Client: A glutamate on a helix of my target, an actinomycete aldehyde dehydrogenase or one domain of it, is ringed by nanobody side chains.

The target is: MLMADHIVETTVPVTGVETEQDVVKCLQSLYDEFARLGLGQATFEITDEHTVLYIKHKDSIEPDLEAVDHALRAAGDYSIANT

The starting nanobody, numbered sequentially, is: QVQLQESGGGLVQAGGSLRLSCTTSGLNLSNFVMSWFRQAPGEEREFVGAISSEDGSTDYADSVKGRFTISRDNAKNTFYLQMNSLKTEDTAVYYCAAVGKRGGRLEFPFYYWGQGTQVTVSS

A model of the two together, with the target as the first chain:
């Protein structure tokens, strides 16, 4: 079997995203960035304790987390968690 | 095929009311969070409000709270934006959007948009 790009998932903790409505705002902003950059799928999961952004992408591509953080901040009081 | 179609836009005087409709087809409504956005000339697209896929709870931008109400008619697969006490700053193209939900996660690319309906509020 020939080796091809594997799809991997990068886990990004986020701050300020607490409701489905917060996710909608964030996805709008990320959509424009992801479409232009050719990145794959973005998914948010909201738990009682925190919210996580999952980014699916080819393992040959490193997600530009500065661009992701910028898109979150542009959508509202949202950001990548500080560490 | 998923389709969203907004209707009900038009010209209205400040202080007036208008109801927008978003008719959906091709959606399993339990799998989508429905929302309204707007974009005024020369501005970025702005969140207006959303309705939860699960319990029908709503959330609104601060600029429209108390004046705008989102509702739905399950029999017609239609979502509404009731806009009261309209101001000239509410002038914009209004968009209906749907975000897909799978396994407790809200996912792109299950993110769909309508084509927009123009609302113009004159003083």
């Amino acid at each position: 079997m020939l080796m091809a790009d594997h799809i991997v998932e990068t886990t990004v903790p986020v701050t300020g995203v607490e409701t489905e409505q917060d996710v909608v705002k964030c996805l709008q902003s990320l959509y424009d960035e992801f479409a232009r950059l050719g990145l794959g799928q973005a998914t948010f999961e909201i738990t009682d304790e925190h919210t996580v952004l999952y980014i699916k992408h080819k393992d040959s591509i490193e997600p530009d987390l500065e661009a992701v953080d910028h898109a979150l901040r542009a959508a509202g009081d949202y950001s990548i968690a500080n560490t | 095929q998923v389709q969203l179609q907004e209707s009900g836009g038009g010209l209205v005087q400040a202080g007036g009311s208008l109801r927008l409709s978003c008719t959906t087809s091709g959606l399993n409504l339990s799998n989508f969070v429905m929302s309204w956005f707007r974009q005024a000339p020369g501005e970025e697209r702005e969140f207006v409000g959303a309705i939860s896929s699960e319990d029908g709870s709503t959330d609104y931008a601060d600029s429209v709270k108390g004046r705008f109400t989102i509702s739905r008619d399950n029999a017609k697969n239609t979502f509404y934006l009731q806009m009261n006490s309209l101001k000239t700053e509410d002038t914009a193209v209004y968009y209906c959007a749907a975000v897909g939900k799978r396994g407790g996660r809200l996912e792109f690319p299950f993110y769909y948009w309508g084509q927009g309906t123009q609302v113009t509020v004159s003083s």

Consultant: That is target Glu20, which meets nanobody Ser52, Ser53 and Lys101. The nanobody's CDR3 loop also pairs its backbone with a target strand at Ala42 and Phe44. Every structure and verdict here is computed, with no assay behind it.

Client: What does Thr58Ala+Val99Thr do to the nanobody?

Consultant: It is expected to hurt, and no reliable pose emerges. Thr58 in CDR2 only grazes target Gln21, while Val99 in CDR3 rests on target Val24 and Leu27. A hydroxyl may suit that greasy patch poorly. The starting design remains the baseline.

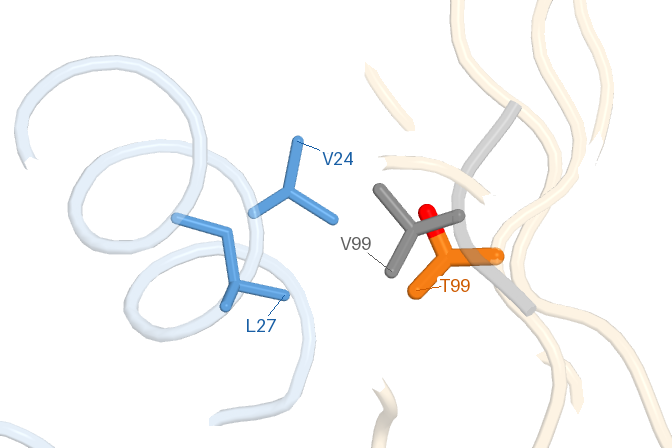
Val99Thr beside target Val24 and Leu27, with the old side chain gray, the new one orange and target residues blue. Here and below, any dashes link polar atoms that lie close in one sampled model; a bond that most other predictions lack is treated as absent in the text.

Client: And Met34Leu+Phe108Leu+Pro109Ala?

Consultant: This step is predicted to boost binding and becomes the baseline. In CDR3, Leu108 keeps the phenylalanine's contacts and adds target Leu27 and Phe34, suggesting a better fit among these hydrophobic residues. Ala109 trades proline's packing on target Gln41 for a backbone hydrogen bond. Position 34 in CDR1 makes no steady contact either way.

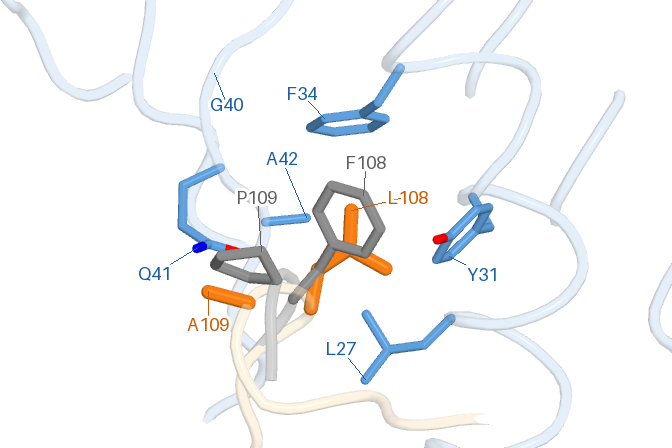
Phe108Leu and Pro109Ala near target Leu27, Tyr31, Phe34 and Gln41.

Client: How about Val33Ile+Tyr111Val?

Consultant: The pair should hurt, by the prediction, so the baseline stays. Ile33 in CDR1 touches target Glu20 and Val24, as valine does. In CDR3, Tyr111 lies against target Leu27 and Gln28 and hydrogen-bonds to Val24's backbone, whereas Val111 seems too short to reach the helix.

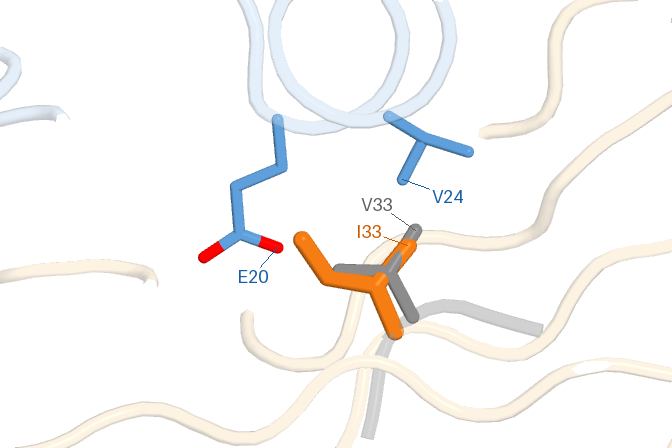
Val33Ile beside target Glu20 and Val24.

Client: What about Arg105Trp+Leu108Trp?

Consultant: Predicted binding diminishes sharply, with no dependable pose, and both are dropped. Arg105 in CDR3 lies across the target strand and forms a salt bridge with target Glu9. Two bulky rings may be hard to accommodate, particularly in the space Leu108 fills.

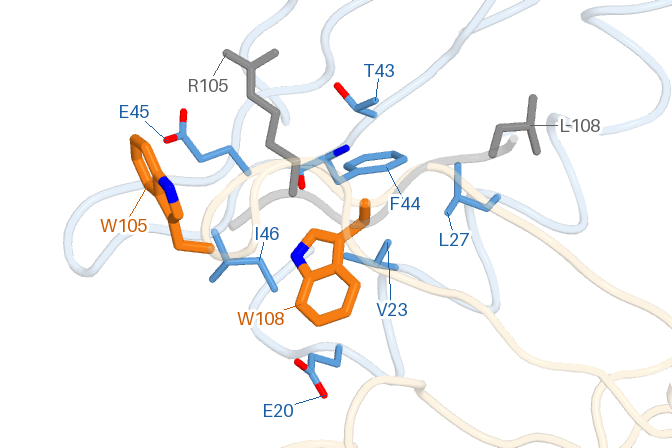
Arg105Trp and Leu108Trp, laid onto the earlier pose, near target Leu27, Thr43, Phe44 and Glu45.

Client: And Ala50Ser+Gly104Thr?

Consultant: Expect this to hurt; the baseline holds. Ser50 in CDR2 keeps alanine's contact with target Gln21. Thr104 in CDR3 adds hydrogen bonds to target Glu45 and the Ile46 backbone, where glycine hardly touches. However, nanobody Ser57 loses a hydrogen bond to Gln21, and Arg105 switches from target Glu9 to Glu45. These mixed changes give no clear explanation.

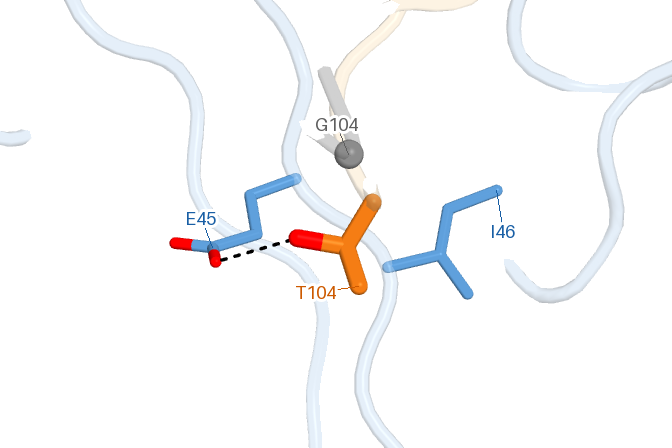
Gly104Thr beside target Glu45 and Ile46.

Client: What happens with Leu106Glu+Glu107His?

Consultant: It is expected to hurt badly and is set aside. Leu106 in CDR3 sits against target Glu20 and Val23 and pairs with Phe44's backbone. Glu106 loses all of this, plausibly because a carboxylate suits neither an acidic nor a greasy neighbor. The pose shifts, and position 107 moves from target Thr43 to Glu45 and Tyr54.

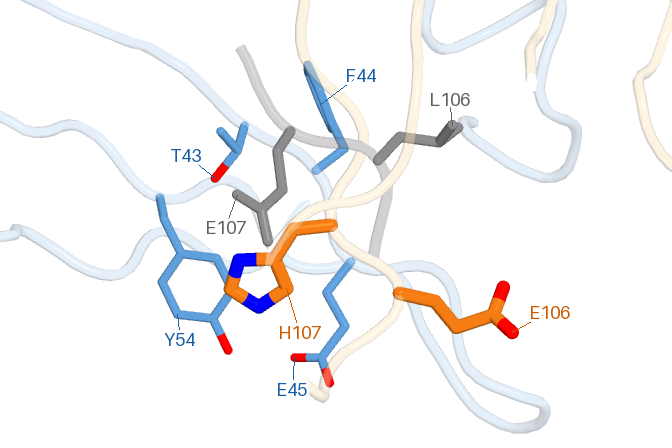
Leu106Glu and Glu107His near target Thr43, Phe44, Glu45 and Tyr54, with the old binder laid onto the new pose.

Client: And Leu108Ile+Ala109Ser?

Consultant: Binding is predicted to diminish, so neither stays. Ser109 still hydrogen-bonds to target Gln41, but Ile108 loses leucine's backbone bond to that residue and its contact with target Phe34. Branching nearer the backbone may shorten its reach.

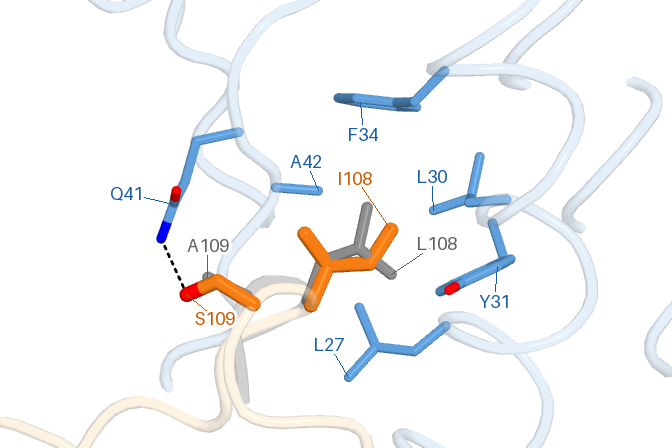
Leu108Ile and Ala109Ser near target Tyr31, Phe34 and Gln41.

Client: What of Phe110Asp+Tyr111Met?

Consultant: A large boost in binding is predicted, making this the baseline. Position 110 in CDR3 has no steady target contact before or after, and Met111 keeps only target Leu27 among the tyrosine's partners. Nanobody Arg105 trades target Glu9 for Glu45, and Glu107 gains contact with target Gln41. The loop may settle better, but the contacts do not account for so large a gain.

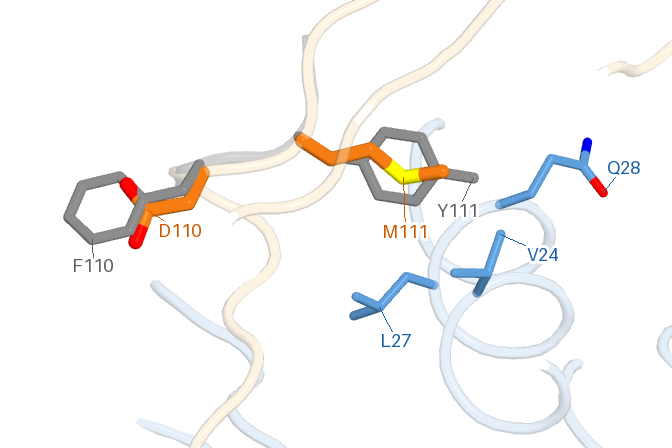
Phe110Asp and Tyr111Met with target Val24, Leu27 and Gln28.

Client: And Leu106Val+Ala109Pro?

Consultant: These are expected to hurt greatly and are discarded. Val106 keeps target Val23 and the Phe44 pairing but no longer reaches Glu20. Proline has no backbone NH to donate, and positions 108 and 109 both lose their backbone bonds to target Gln41, which may loosen the loop.

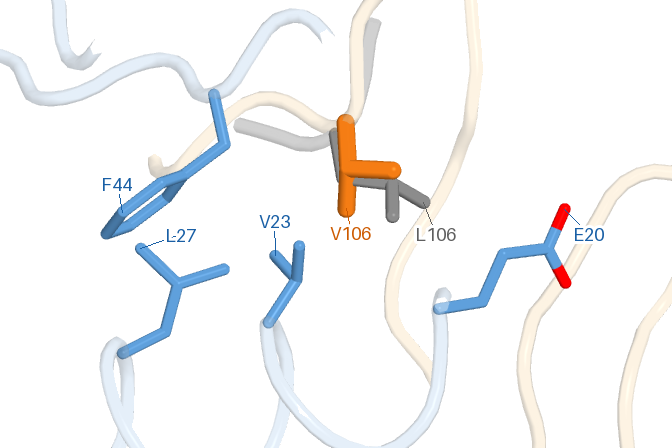
Leu106Val near target Glu20, Val23 and Phe44.

Client: How does Ser52Leu+Glu107Pro fare?

Consultant: It is predicted to diminish binding, leaving the baseline in place. Leu52 in CDR2 touches target Glu20 and Gln21 but cannot supply serine's hydrogen bond to Glu20, and nanobody Ser57 loses its bonds to Gln21. Pro107 keeps target Thr43 but loses Gln41. Either change could be responsible.

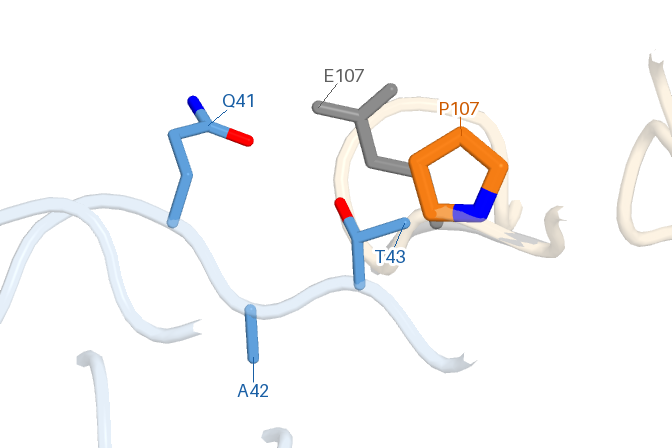
Glu107Pro beside target Gln41, Ala42 and Thr43.

Client: And Gly100Leu+Gly104Asn?

Consultant: This pair is expected to help and is carried forward as the baseline. Position 100 in CDR3 still has no steady target contact. Asn104 bonds to the backbone of target Ile46 through both its own backbone and its side chain, apparently extending the strand pairing. Thr104 also pairs there, in a step that fares worse, so that bond alone guarantees nothing.

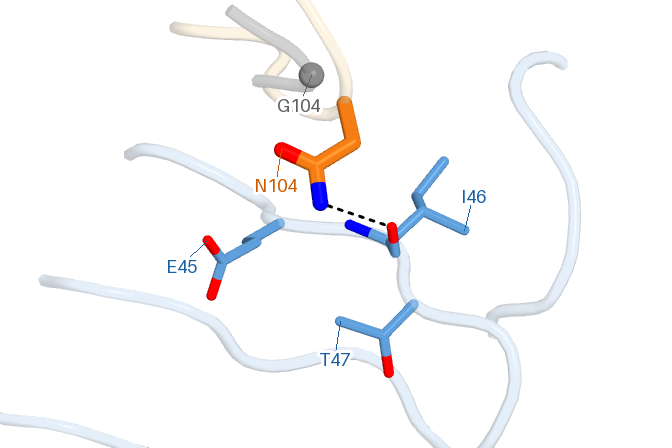
Gly104Asn beside target Glu45, Ile46 and Thr47.

Client: What about Val99Leu+Asn104Asp+Arg105Leu?

Consultant: Predicted binding is essentially unchanged, so the baseline stands. Leu99 adds target Val24 to its Leu27 contact, while Asp104 keeps only the backbone pairing with target Ile46. Leu105 covers target Thr43 and Glu45 without arginine's salt bridge, suggesting that the charge is dispensable here.

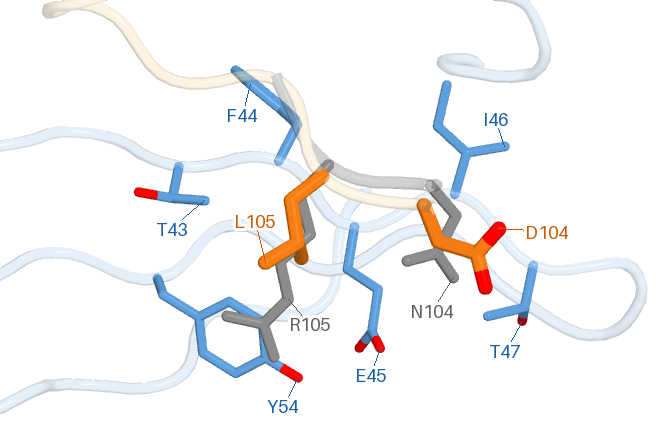
Asn104Asp and Arg105Leu near target Thr43, Glu45 and Ile46.

Client: And Glu54Ser+Leu106Tyr+Met111Phe?

Consultant: No real change is expected, and none is kept. Ser54 in CDR2 removes a like charge near target Glu20. Tyr106 keeps leucine's contacts, hydrogen-bonds to Glu20 and reaches target Ile46, while Phe111 adds target Val24 and Gln28. Nanobody Glu107 loses some hold on the strand, perhaps offsetting those gains.

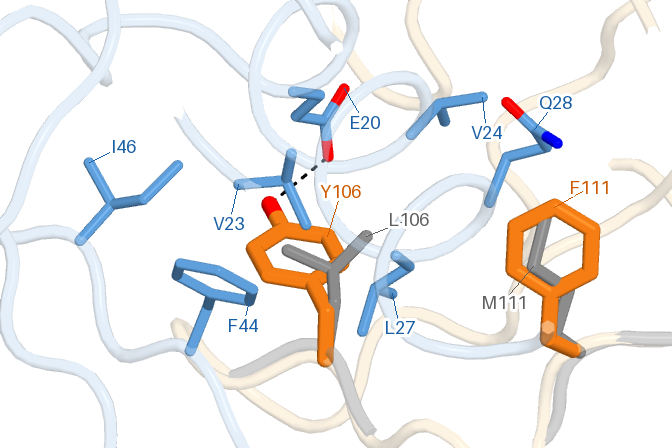
Leu106Tyr and Met111Phe near target Glu20, Val23, Val24 and Leu27.

Client: What does Ser57Asn+Asp59Tyr+Arg105Lys do?

Consultant: The prediction stays about level, and the baseline is retained. In CDR2, Asn57 gives up serine's bonds to target Gln21. Tyr59 still touches Gln21 but sheds both a salt bridge to target Lys25 and a like charge near Asp22, which may cancel out. Lys105 covers target Thr43 and Glu45 without the salt bridge.

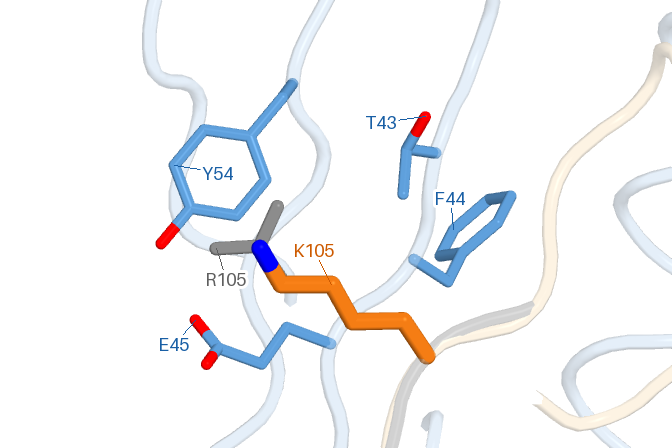
Arg105Lys near target Thr43, Glu45 and Tyr54.

Client: And Val33Arg+Leu106Glu+Glu107Tyr?

Consultant: Binding is predicted to diminish steeply, with no trustworthy pose, so all are dropped. Charges replace two hydrophobic side chains that touch target Val24 and Val23, and tyrosine replaces a glutamate bonded to target Thr43. Both steps containing Glu106 fare badly, though neither isolates it.

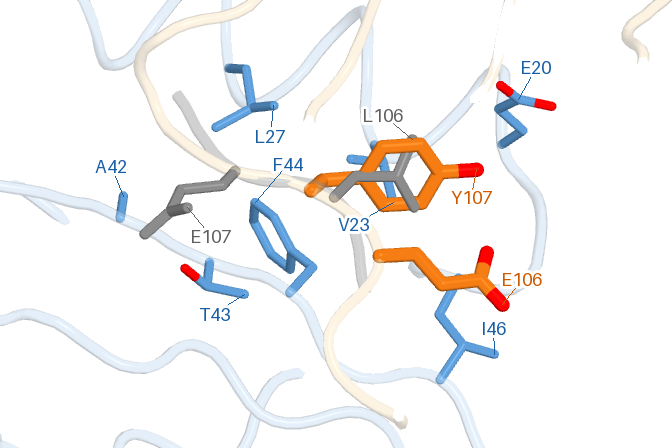
Leu106Glu and Glu107Tyr with target Glu20, Val23 and Thr43.

Client: How about Ser52Asn+Leu106Pro+Leu108Val?

Consultant: The trio is expected to hurt severely, yields no convincing pose and is left behind. Proline would lack a backbone NH for pairing with target Phe44, valine may fall short of target Tyr31 and Phe34, and asparagine may disturb serine's bond to target Glu20.

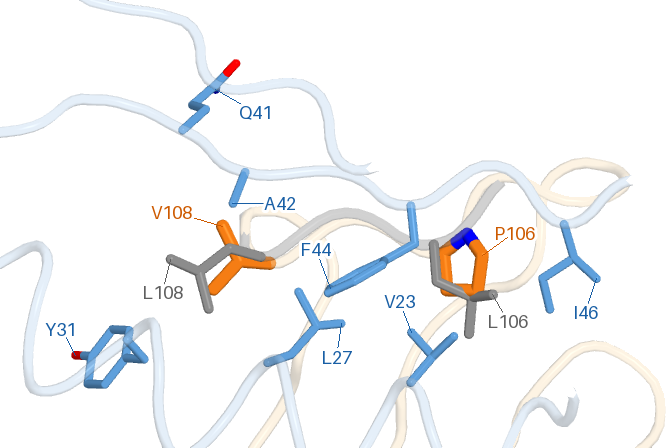
Leu106Pro and Leu108Val with target Val23, Tyr31, Ala42 and Phe44.

Client: And Thr58Val+Asn104Asp?

Consultant: The expected effect is neutral, and the baseline stays. Val58 only brushes target Gln21, like threonine. Asp104 again keeps the backbone pairing with target Ile46 while losing the side-chain bond, so that extra bond appears optional.

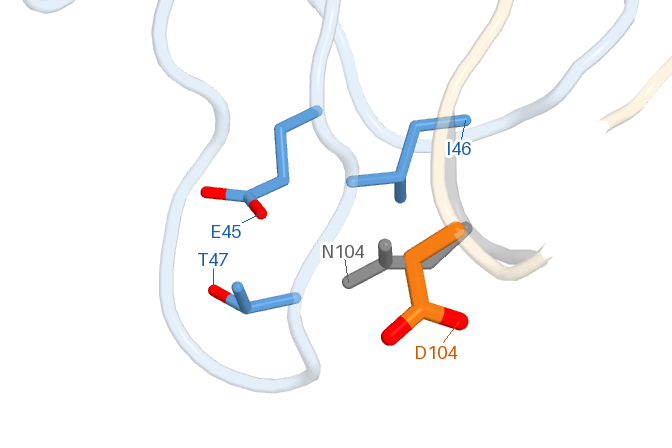
Asn104Asp beside target Glu45, Ile46 and Thr47.

Client: What about Val33Met+Leu108Phe?

Consultant: A large drop in binding is predicted, so neither is adopted. Phe108 still reaches target Leu27, Tyr31 and Phe34 but loses the backbone bond to Gln41. Met33 extends to target Gln21, where nanobody Ala50 and Ser57 lose contacts. Either larger side chain could be crowding the interface.

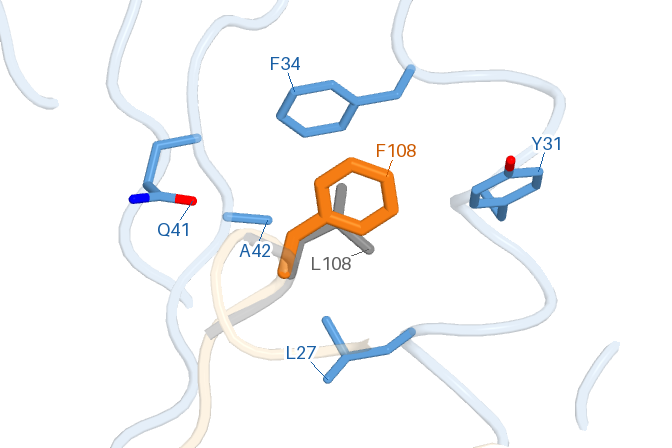
Leu108Phe near target Leu27, Tyr31, Phe34 and Gln41.

Client: Which design is best overall?

Consultant: The one combining Met34Leu+Gly100Leu+Gly104Asn+Phe108Leu+Pro109Ala+Phe110Asp+Tyr111Met. It is predicted to bind far better than the start, with a confidently modelled interface.

Its sequence is: QVQLQESGGGLVQAGGSLRLSCTTSGLNLSNFVLSWFRQAPGEEREFVGAISSEDGSTDYADSVKGRFTISRDNAKNTFYLQMNSLKTEDTAVYYCAAVLKRGNRLELADMYWGQGTQVTVSS

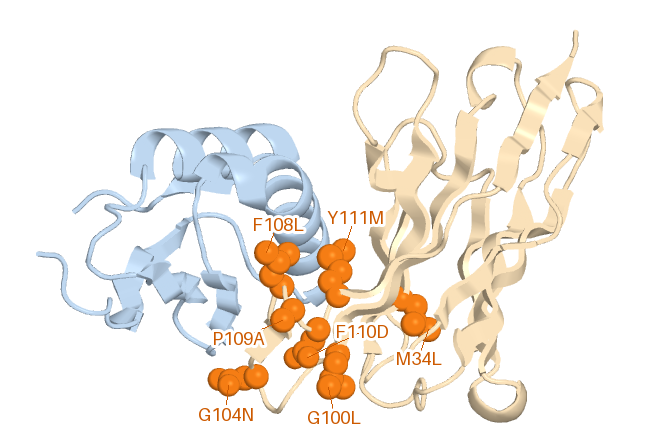
The final complex, with the target pale blue, the binder pale orange and side chains that differ from the start as orange spheres.

Client: So what does this target want from a binder?

Consultant: The predictions favor a CDR3 whose backbone pairs with target Ile46, Phe44 and Ala42 through nanobody positions 104, 106 and 108. They favor leucine at 108, against target Leu27, Tyr31 and Phe34, with alanine at 109 bonding to Gln41. Position 106 suits a sizeable uncharged side chain, leucine or tyrosine, over target Val23. Position 104 takes asparagine or aspartate, and 105 takes arginine, lysine or leucine.

Along the target helix, they favor nanobody Val33 on Val24, hydrophobic side chains at 99 and 111 on Leu27, with methionine at 111 accompanied by Asp110, and Ser52, Ser53 and Lys101 around Glu20.

They disfavor glutamate or valine at 106, proline at 106, 107 or 109, aromatic or beta-branched residues at 108, and larger side chains at 33. Every substitution comes with others, so these preferences are inferences from combinations.